Antibody Fv variants against RNA polymerase subunit sigma-24

The Fv covers a patch of the actinomycete RNA polymerase subunit sigma-24 where strands bearing aliphatic, aromatic and charged side chains lie beside a loop that presents a leucine and an arginine. Helical segments border the patch.

Target: MTPVPRQAGIVRDFKVALEAGDVEALVSLLDPGVTAIADGGGQVSTTLRPIEGAERGARSLLLLQDRLKDLTILERTINGQPGLIAQQDGVTVSVYAFEVAGDRITRIWAVRNPEKLRPWTTG

Starting design: VH: EVQLVQSGAEVKKPGASVKVSCKASGYTFTSYDIHWVRQAPGQGLEWIGGIYVKIGIPFYRRKFQGRVTMTADTSTSTVYMELSSLRSEDTAVYYCARLETKGAKLDYWGQGTLVTVSS VL: DVQVTQSPSSLSASVGDRVTITCRSSESLLDDLGDNTLSWYLHKPGKAPQLLIYEADKLESGVPDRFSGSGSGTDFTLTISSLQPEDFATYYCQQTMKSPLTFGQGTKVEIK

Predicted complex (target, then binder):
């Protein structure tokens, strides 16, 4: 039950670590028992079953992001909570959403948007 | 006790739309995702799509893309599925089901909603 | 798309019989953690489907232990060790390895 302002700070730190490709910084923000959904937008290697653990989670999210070049990562509200989007040439190609407990991220959704014309309209 | 309670049966004409509700209770709504499955008369189960409830992002089987919309309302713990441009082939019982993500399983199901499309 | 195919399409059996249903996947359902992403469901007309088995061989809570699952990779089996009157139903396997989620065509178990 982390307040929205503290969650926003954690999400911003996650953005910075993600942009830097900094595995250690990402791991430090993740609960050891974190679960991550890395939905590659229909890619064969992605499952609906979550990836468990801070190291596996961090590496999997960096791998998913590294398959896209020249991304701009922006802070956005996702379903009423602080989150991130990734844009390529102004088109949203990925959404990152988070669940936080205390100072650590406990759940992550990293979803590729296979319909690039569906704008994410949150503030 | 976990329950998924769906809205009642619908009769529609071809070209119309239908919106089926699925109200969840007995668990933390945003901790689990909701999937939709249908069964046409004499046919097997067919997955339609689902929604990541916490984040409000749907995903659809390609054959339904463009005709289906799934939404979640956390204030009422309700998921909706709307299917437009109905055809006679869309006559089916529509089920919502909860996905338990760790086990990758549909562990609790709604009672089903019969949608009949006839001229 | 991952195809899952059941055999047989139907069978007739008596109370007390041992029943075996197979499910074959077009692709391996074994994920990176070594878990099989396959489930079995029971479905009766007018009722919601009921989860029986998940991860190929794990019994869902509240499901009688006469149901068991086995197999790995592409070949899976549901076994009912001693068929009861309430077990006459259609059974479905489902894969959750890859979207779209797909069900087998079903196996109808009928009273002889």
């Amino acid at each position: 039950m982390t307040p929205v302002p503290r969650q926003a700070g954690i999400v911003r730190d996650f953005k910075v670590a993600l942009e830097a490709g900094d595995v250690e910084a990402l791991v430090s923000l993740l609960d050891p028992g974190v679960t991550a959904i890395a939905d590659g937008g229909g890619q064969v290697s992605t499952t609906l079953r979550p990836i468990e653990g801070a190291e596996r989670g961090a590496r999997s999210l960096l791998l998913l992001q590294d398959r896209l070049k020249d991304l701009t990562i922006l802070e956005r509200t996702i379903n009423g909570q602080p989150g991130l989007i990734a844009q390529q040439d102004g088109v949203t190609v990925s959404v990152y959403a988070f669940e936080v407990a205390g100072d650590r991220i406990t759940r992550i959704w990293a979803v590729r948007n296979p319909e690039k014309l569906r704008p994410w309209t949150t503030g | 006790e976990v329950q998924l309670v769906q809205s009642g049966a619908e009769v529609k004409k071809p070209g119309a739309s239908v919106k089926v509700s699925c109200k969840a209770s007995g668990y933390t709504f945003t901790s689990y995702d909701i999937h939709w499955v249908r069964q046409a008369p004499g046919q097997g189960l067919e997955w339609i799509g689902g929604i990541y409830v916490k984040i409000g992002i749907p995903f659809y089987r390609r054959k339904f893309q463009g005709r289906v919309t799934m939404t979640a309302d956390t204030s009422t713990s309700t998921v909706y599925m709307e299917l437009s441009s109905l055809r006679s082939e869309d006559t089916a019982v529509y089920y919502c089901a909860r996905l338990e993500t760790k086990g990758a399983k549909l562990d609790y199901w709604g009672q089903g909603t019969l949608v009949t499309v006839s001229s | 798309d991952v195809q899952v195919t059941q055999s047989p399409s139907s069978l007739s059996a008596s109370v007390g019989d041992r029943v075996t249903i197979t499910c074959r996947s077009s692709e391996s359902l074994l994920d990176d953690l070594g878990d099989n992403t396959l489930s079995w469901y029971l479905h009766k007309p007018g009722k919601a489907p009921q989860l029986l088995i998940y991860e190929a061989d794990k019994l869902e809570s509240g499901v009688p232990d006469r149901f068991s699952g086995s197999g790995s990779g592409t070949d899976f089996t549901l076994t009912i060790s001693s068929l009861q009157p309430e077990d006459f139903a259609t059974y479905y396997c489902q894969q959750t390895m890859k979207s779209p989620l797909t069900f087998g065509q079903g196996t109808k178990v009928e009273i002889k």

All structures and outcomes here are computational predictions, and none has been checked by experiment. Numbering is sequential along each chain. Binder residues are marked VH or VL, and unmarked residues are the target's. Each trial is built on and compared with the incumbent, the best design so far.

Trial 1 combines VH V53Q + VL E55W. VH Val53 only grazes Asn79, while VL Glu55 forms a salt bridge with Arg49. Computed binding goes down sharply, and the starting design stays. The variant has no reliable pose. Replacing a carboxylate beside the arginine with a bulky, neutral indole is a plausible cause, though the VH mutation may contribute.

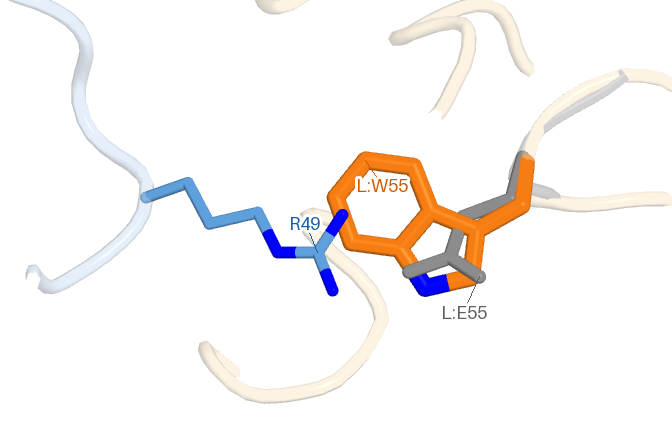
VL E55W is overlaid on the incumbent's pose near Arg49, with the old side chain in gray, the new one in orange and the target in blue. These views use one predicted model apiece and draw its polar contacts as dashes; only those that persist from model to model count as bonds in the text.

Trial 2 makes VL E27A + VL L101R. VL Glu27 has no lasting target contact, and VL Leu101 rests against Leu48. Predicted affinity is essentially unchanged, and neither mutation is kept. The arginine still meets Leu48, presumably through its aliphatic stem, but the pose shifts. VH Ser31 and VH Tyr32 gain hydrogen bonds to Arg107, while VH Thr30 loses its own and VH Ile55 leaves Trp109. The gains and losses may roughly cancel.

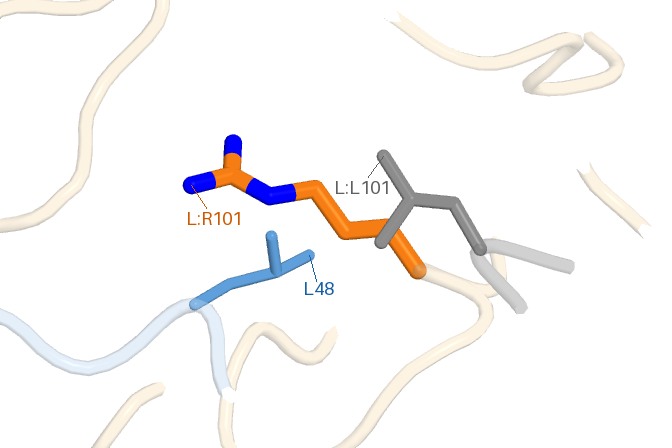
VL L101R is shown beside target Leu48.

Trial 3 tests VH Y52L alone. This CDR-H2 tyrosine lies against Ile37, Asp39, Trp109 and Val111 and hydrogen bonds to Asp39. The variant is a far poorer predicted binder and is dropped. It cannot be placed on the target with confidence. Leucine is hydrophobic but has neither the broad ring nor the hydroxyl, which suggests that this mixed polar and nonpolar site needs one or both.

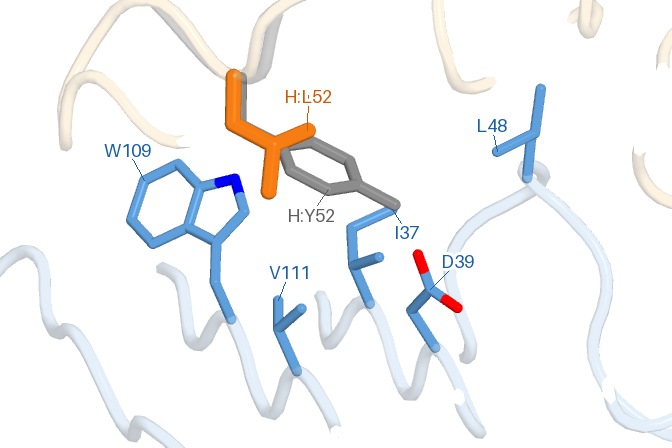
VH Y52L is overlaid on the incumbent's pose among target Ile37, Asp39, Trp109 and Val111.

Trial 4 brings together VH T30W + VL D35Q. VH Thr30 makes a backbone hydrogen bond with Arg107, and VL Asp35 sits against Arg49 in a salt bridge. Predicted affinity decreases, so the incumbent holds. No dependable pose emerges. The lost charge near Arg49 or the added bulk near Arg107 could each be responsible.

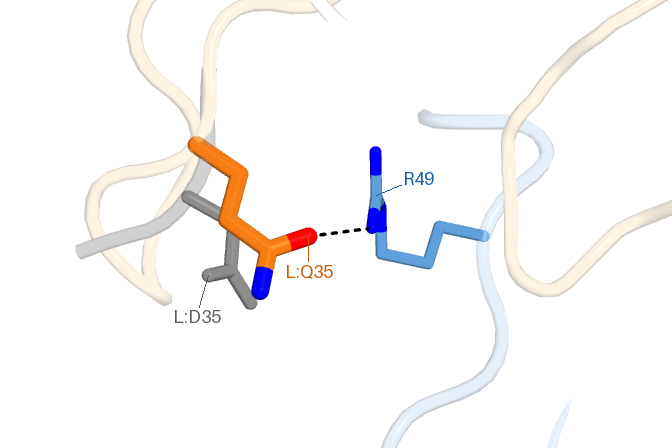
VL D35Q appears next to target Arg49.

Trial 5 is VH A104V, at a CDR-H3 alanine that just brushes Arg49. Computed binding goes up, and the variant becomes the incumbent. Valine contacts both Leu48 and Arg49, so its extra methyl groups probably fill space beside the target loop. Elsewhere VH Ile57 gains contact with Val111, while Arg49 loses its backbone hydrogen bond with VH Lys102 and its packing against VL Asp35.

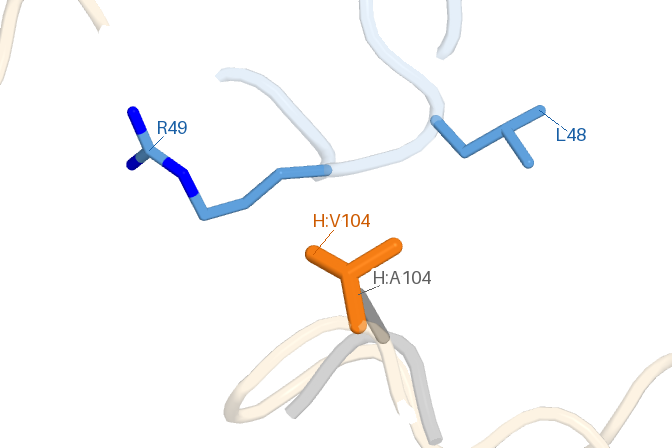
VH A104V is shown with target Leu48 and Arg49.

Trial 6 makes VH V104S + VL D32L. The valine touches Leu48 and Arg49, whereas VL Asp32 has no consistent partner on the target. Predicted affinity decreases steeply, and both mutations are discarded. The pose is uncertain, but a small polar serine would be expected to give up the nonpolar contact that valine supplies. An effect of the VL leucine cannot be excluded.

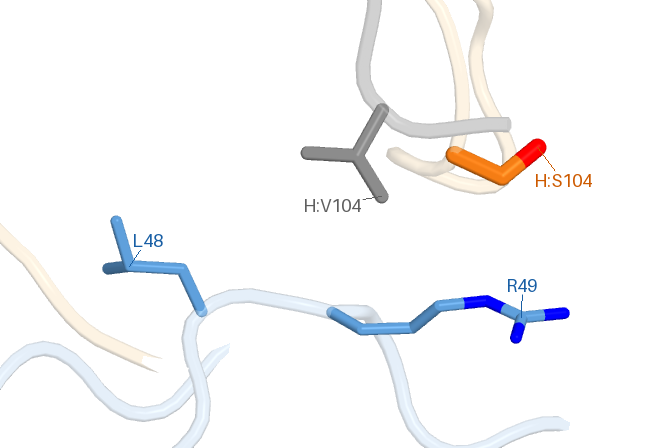
VH V104S is drawn beside target Leu48 and Arg49.

Trial 7 tests VH I55F, where the CDR-H2 isoleucine nestles against Ala97 and Trp109. This is a much poorer predicted binder, and isoleucine stays. With no trustworthy pose, the reason can only be inferred: a long, rigid phenyl ring may not fit the space on the strands that a compact branched side chain occupies.

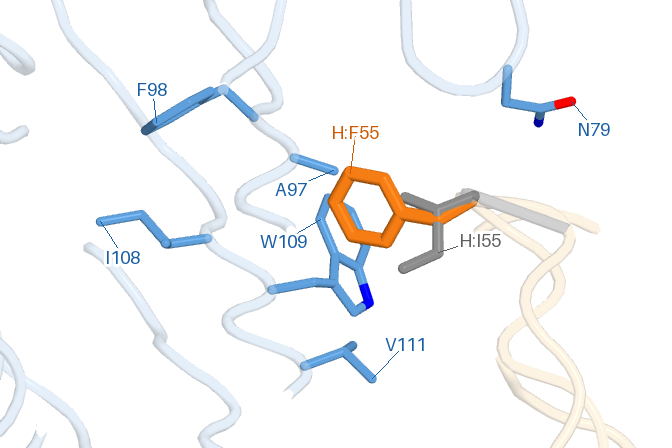
VH I55F is overlaid on the incumbent's pose near target Asn79, Ala97, Trp109 and Val111.

Trial 8 combines VH G103K + VL S99Q. The glycine makes no regular target contact, and the CDR-L3 serine lightly touches Thr46. Predicted affinity increases, and both mutations pass into the incumbent. VL Gln99 reaches Leu48 and hydrogen bonds to Lys116, and nearby VL Met97 gains a main-chain hydrogen bond with the Leu48 backbone. VH Lys103 finds no stable partner, so the longer reach of glutamine is the likelier explanation, although it is not tested alone.

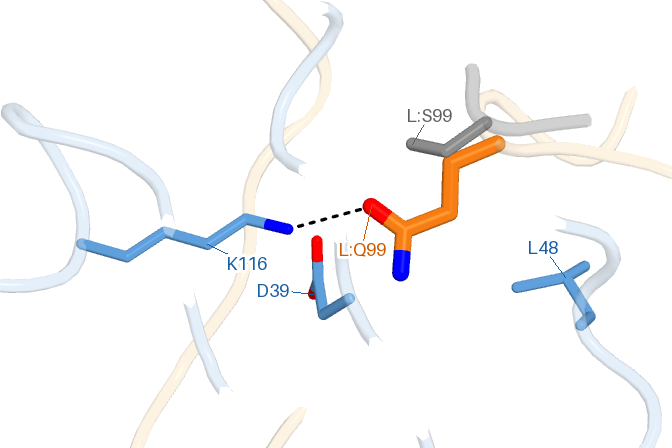
VL S99Q is shown among target Asp39, Leu48 and Lys116.

Trial 9 makes VH K54S + VH V104W. The lysine has a backbone hydrogen bond with Asn79 and lies along Glu99 and Trp109, while the valine meets Leu48 and Arg49. Computed binding goes down, and the incumbent is retained. Serine keeps the Asn79 bond and the Trp109 contact but falls short of Glu99. Tryptophan touches the same residues as valine, while VL Leu33 loses Arg49. Either the shorter reach or crowding at the loop could account for the decline.

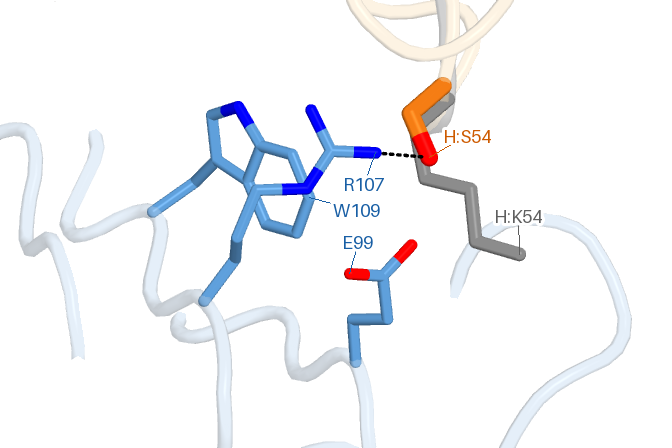
VH K54S appears with target Glu99, Arg107 and Trp109.

Trial 10 is VH I57T, at an isoleucine in contact with Val111 and Trp120. Predicted affinity decreases greatly, and the mutation is rejected. No convincing pose is found. Threonine keeps the beta branch but is smaller and polar, so branching alone seems insufficient against these hydrophobic partners.

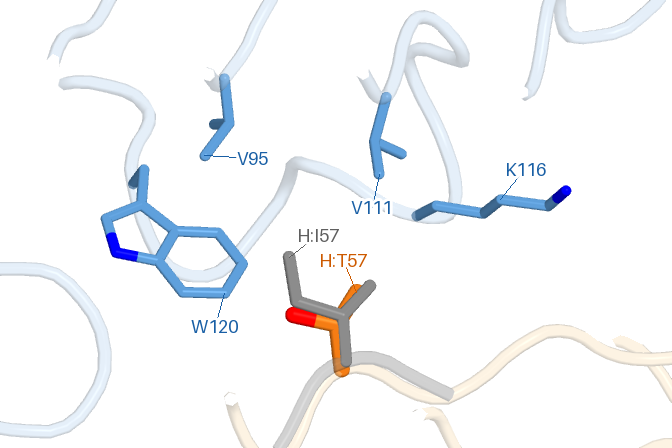
VH I57T is overlaid on the incumbent's pose near target Val95, Val111, Lys116 and Trp120.

Trial 11 joins VH F59W + VL T96V. VH Phe59 leans on Lys116, and VL Thr96 skims Leu48. The result is a far poorer predicted binder, which is set aside. Tryptophan loses the Lys116 contact, and both new side chains only graze Leu48. The larger ring may be unable to lie along the lysine, but these modest contact changes do not fully explain so large a drop.

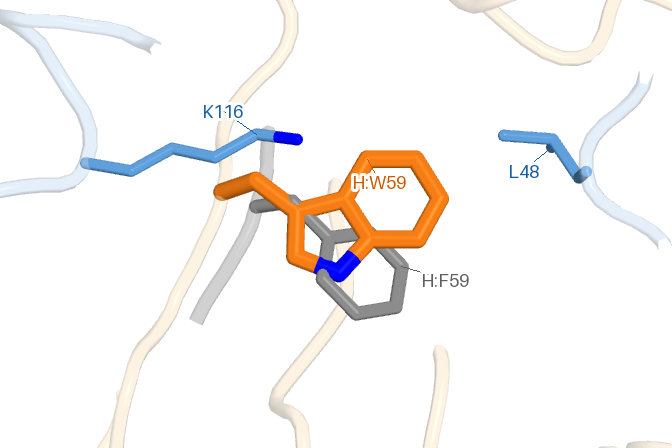
VH F59W is shown with target Leu48 and Lys116.

Trial 12 makes VH L99F + VL L101V. VH Leu99 has no persistent target contact, while VL Leu101 touches Leu48. This variant is a better predicted binder and takes over as incumbent. Both new side chains contact Leu48, and VL Gln99 now lies against Thr46 with a hydrogen bond between their backbones. Arg49 loses its VL Asp35 salt bridge and its VL Leu33 contact, and VL Met97 leaves Thr47. A larger residue from one chain and a smaller one from the other may enclose Leu48 more snugly, though their contributions cannot be separated.

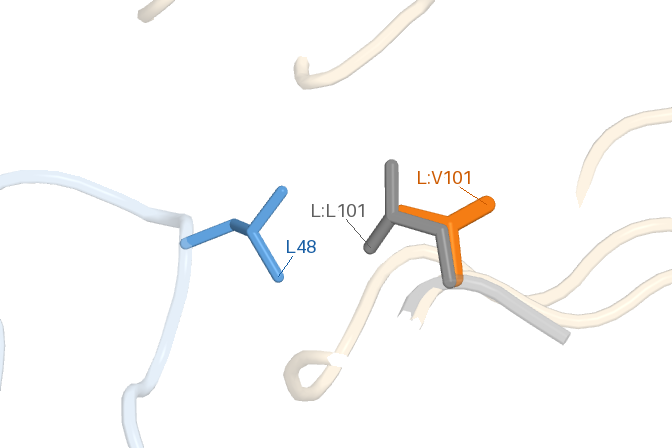
VL L101V is drawn next to target Leu48.

Trial 13 combines VH I55L + VL M97L. The isoleucine contacts Ala97 and Trp109, and the methionine shares a main-chain hydrogen bond with Leu48. Computed binding goes down by a wide margin, and neither mutation is carried forward. Both leucines preserve those interactions. VH Ile57, however, trades Val111 for Lys116, and VL Leu33 regains Arg49. Moving the branch point at VH position 55 may alter how CDR-H2 sits, but the contacts give only a partial account.

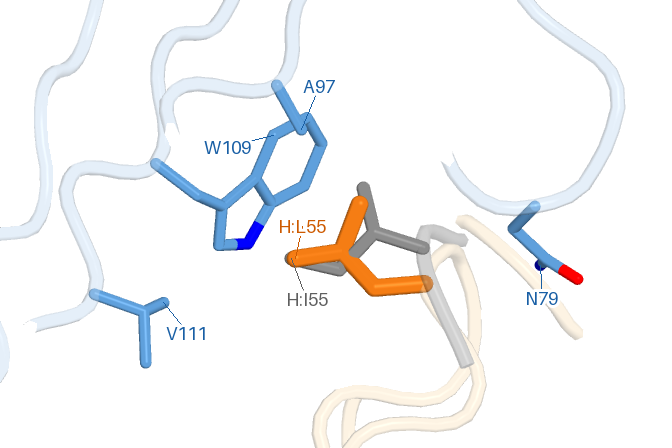
VH I55L is shown among target Asn79, Ala97, Trp109 and Val111.

Trial 14 makes VH S31R + VH I55L. The serine has only a glancing contact with Arg107, and the isoleucine again starts against Ala97 and Trp109. Predicted affinity decreases sharply, leaving the incumbent in place. Leucine keeps both partners, while arginine forms a salt bridge with Glu99 but brings its positive charge close to Arg107. Contacts from VH Lys54 to Glu99, VH Gln65 to Glu115 and VH Lys102 to Glu52 disappear. Repulsion may contribute, yet two large losses sharing VH I55L cast suspicion on the leucine without isolating it.

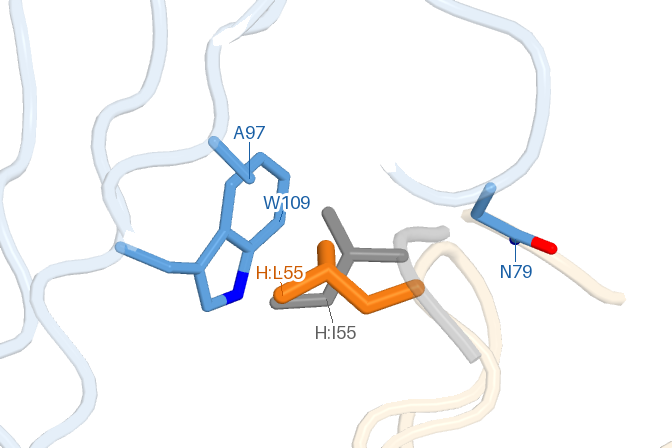
VH I55L appears beside target Asn79, Ala97 and Trp109.

Trial 15 tests VL D31S, at a CDR-L1 aspartate that lies against Arg49 and forms a salt bridge with it. Computed binding stays about level, and the incumbent keeps its aspartate. Serine scarcely reaches Arg49, and the contacts of VH Phe59 with Lys116 and VH Gln65 with Glu115 lapse. This salt bridge seems to add little, perhaps because VL Glu55 also pairs with the arginine.

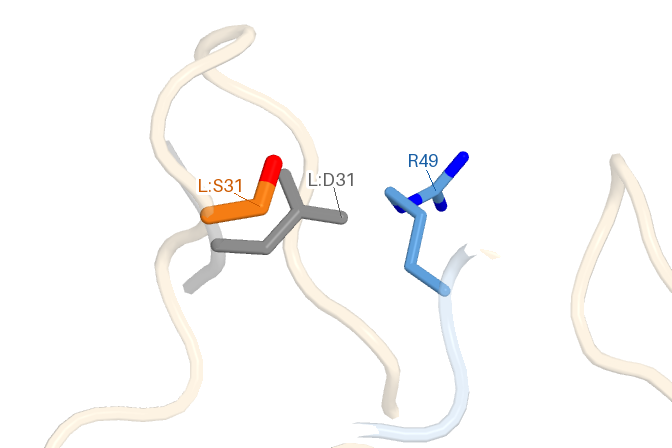
VL D31S is shown near target Arg49.

Trial 16 joins VH I57L + VL D32E. The isoleucine touches Val111 and Trp120, and the aspartate is in marginal contact with Arg56. The pair gives a poorer predicted binder and is not adopted. Leucine retains both partners and the longer glutamate makes a salt bridge with Arg56, while VH Gln65 loses Glu115. These contacts do not readily explain the loss. Leucine may fit less closely, and a salt bridge can return little once the cost of shedding water is paid.

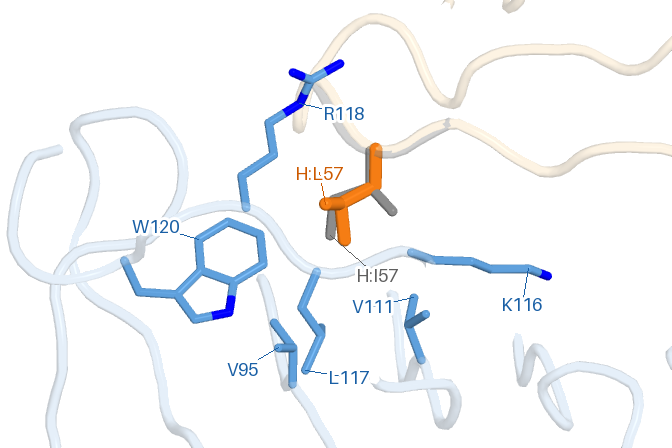
VH I57L is drawn among target Val95, Val111, Lys116 and Trp120.

Trial 17 makes VH Y52R + VL T96S. The tyrosine contacts Ile37, Asp39 and Trp109 and hydrogen bonds to Asp39, while the threonine just reaches Leu48. Computed binding goes down heavily, and the incumbent stands. The variant's placement is unresolved. Arginine could in principle pair with Asp39, but the result, like that of VH Y52L, suggests that the tyrosine is hard to replace. The serine's share is unknown.

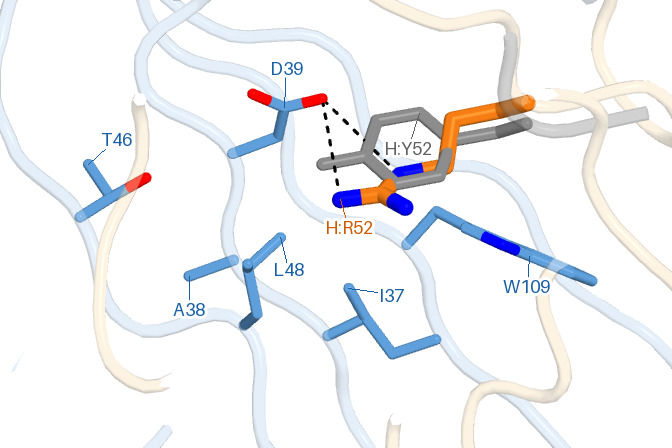
VH Y52R is shown with target Ile37, Asp39, Leu48 and Trp109.

The best design overall comes from trial 12 and carries VH L99F + VH G103K + VH A104V + VL S99Q + VL L101V. It is a far better predicted binder than the start, and its interface is modelled with confidence.

Final design: VH: EVQLVQSGAEVKKPGASVKVSCKASGYTFTSYDIHWVRQAPGQGLEWIGGIYVKIGIPFYRRKFQGRVTMTADTSTSTVYMELSSLRSEDTAVYYCARFETKKVKLDYWGQGTLVTVSS VL: DVQVTQSPSSLSASVGDRVTITCRSSESLLDDLGDNTLSWYLHKPGKAPQLLIYEADKLESGVPDRFSGSGSGTDFTLTISSLQPEDFATYYCQQTMKQPVTFGQGTKVEIK

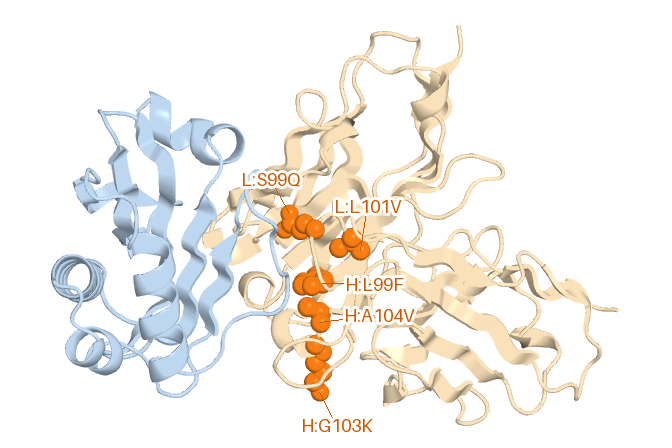
The final complex shows the target in pale blue and the binder in pale orange, with side chains that differ from the start as orange spheres.

On the target's strands and the adjoining helix, the predictions favor keeping CDR-H2 as it is. That means tyrosine at VH 52 for Ile37, Asp39 and Trp109, isoleucine at VH 55 for Ala97 and Trp109, and isoleucine at VH 57 for Val111 and Trp120. Single mutations argue against leucine at VH 52, phenylalanine at VH 55 and threonine at VH 57. Paired mutations, less conclusively, argue against leucine in place of either isoleucine, shortening VH Lys54, enlarging VH Phe59 or placing arginine near Arg107.

At the target loop, the predictions favor surrounding Leu48 with well-sized nonpolar side chains. Valine at VH 104 has the clearest support, and variants with alanine, serine or tryptophan there fare worse. Phenylalanine at VH 99 with valine at VL 101 is favored as a pair, and glutamine at VL 99 probably helps CDR-L3 lie close enough for backbone hydrogen bonds. Near Arg49, VL Glu55 is the acid to retain on present evidence, while VL 31 tolerates serine. Every gain in predicted affinity comes with added contact to Leu48, whereas the variants that add salt bridges to Glu99 or Arg56 bring none.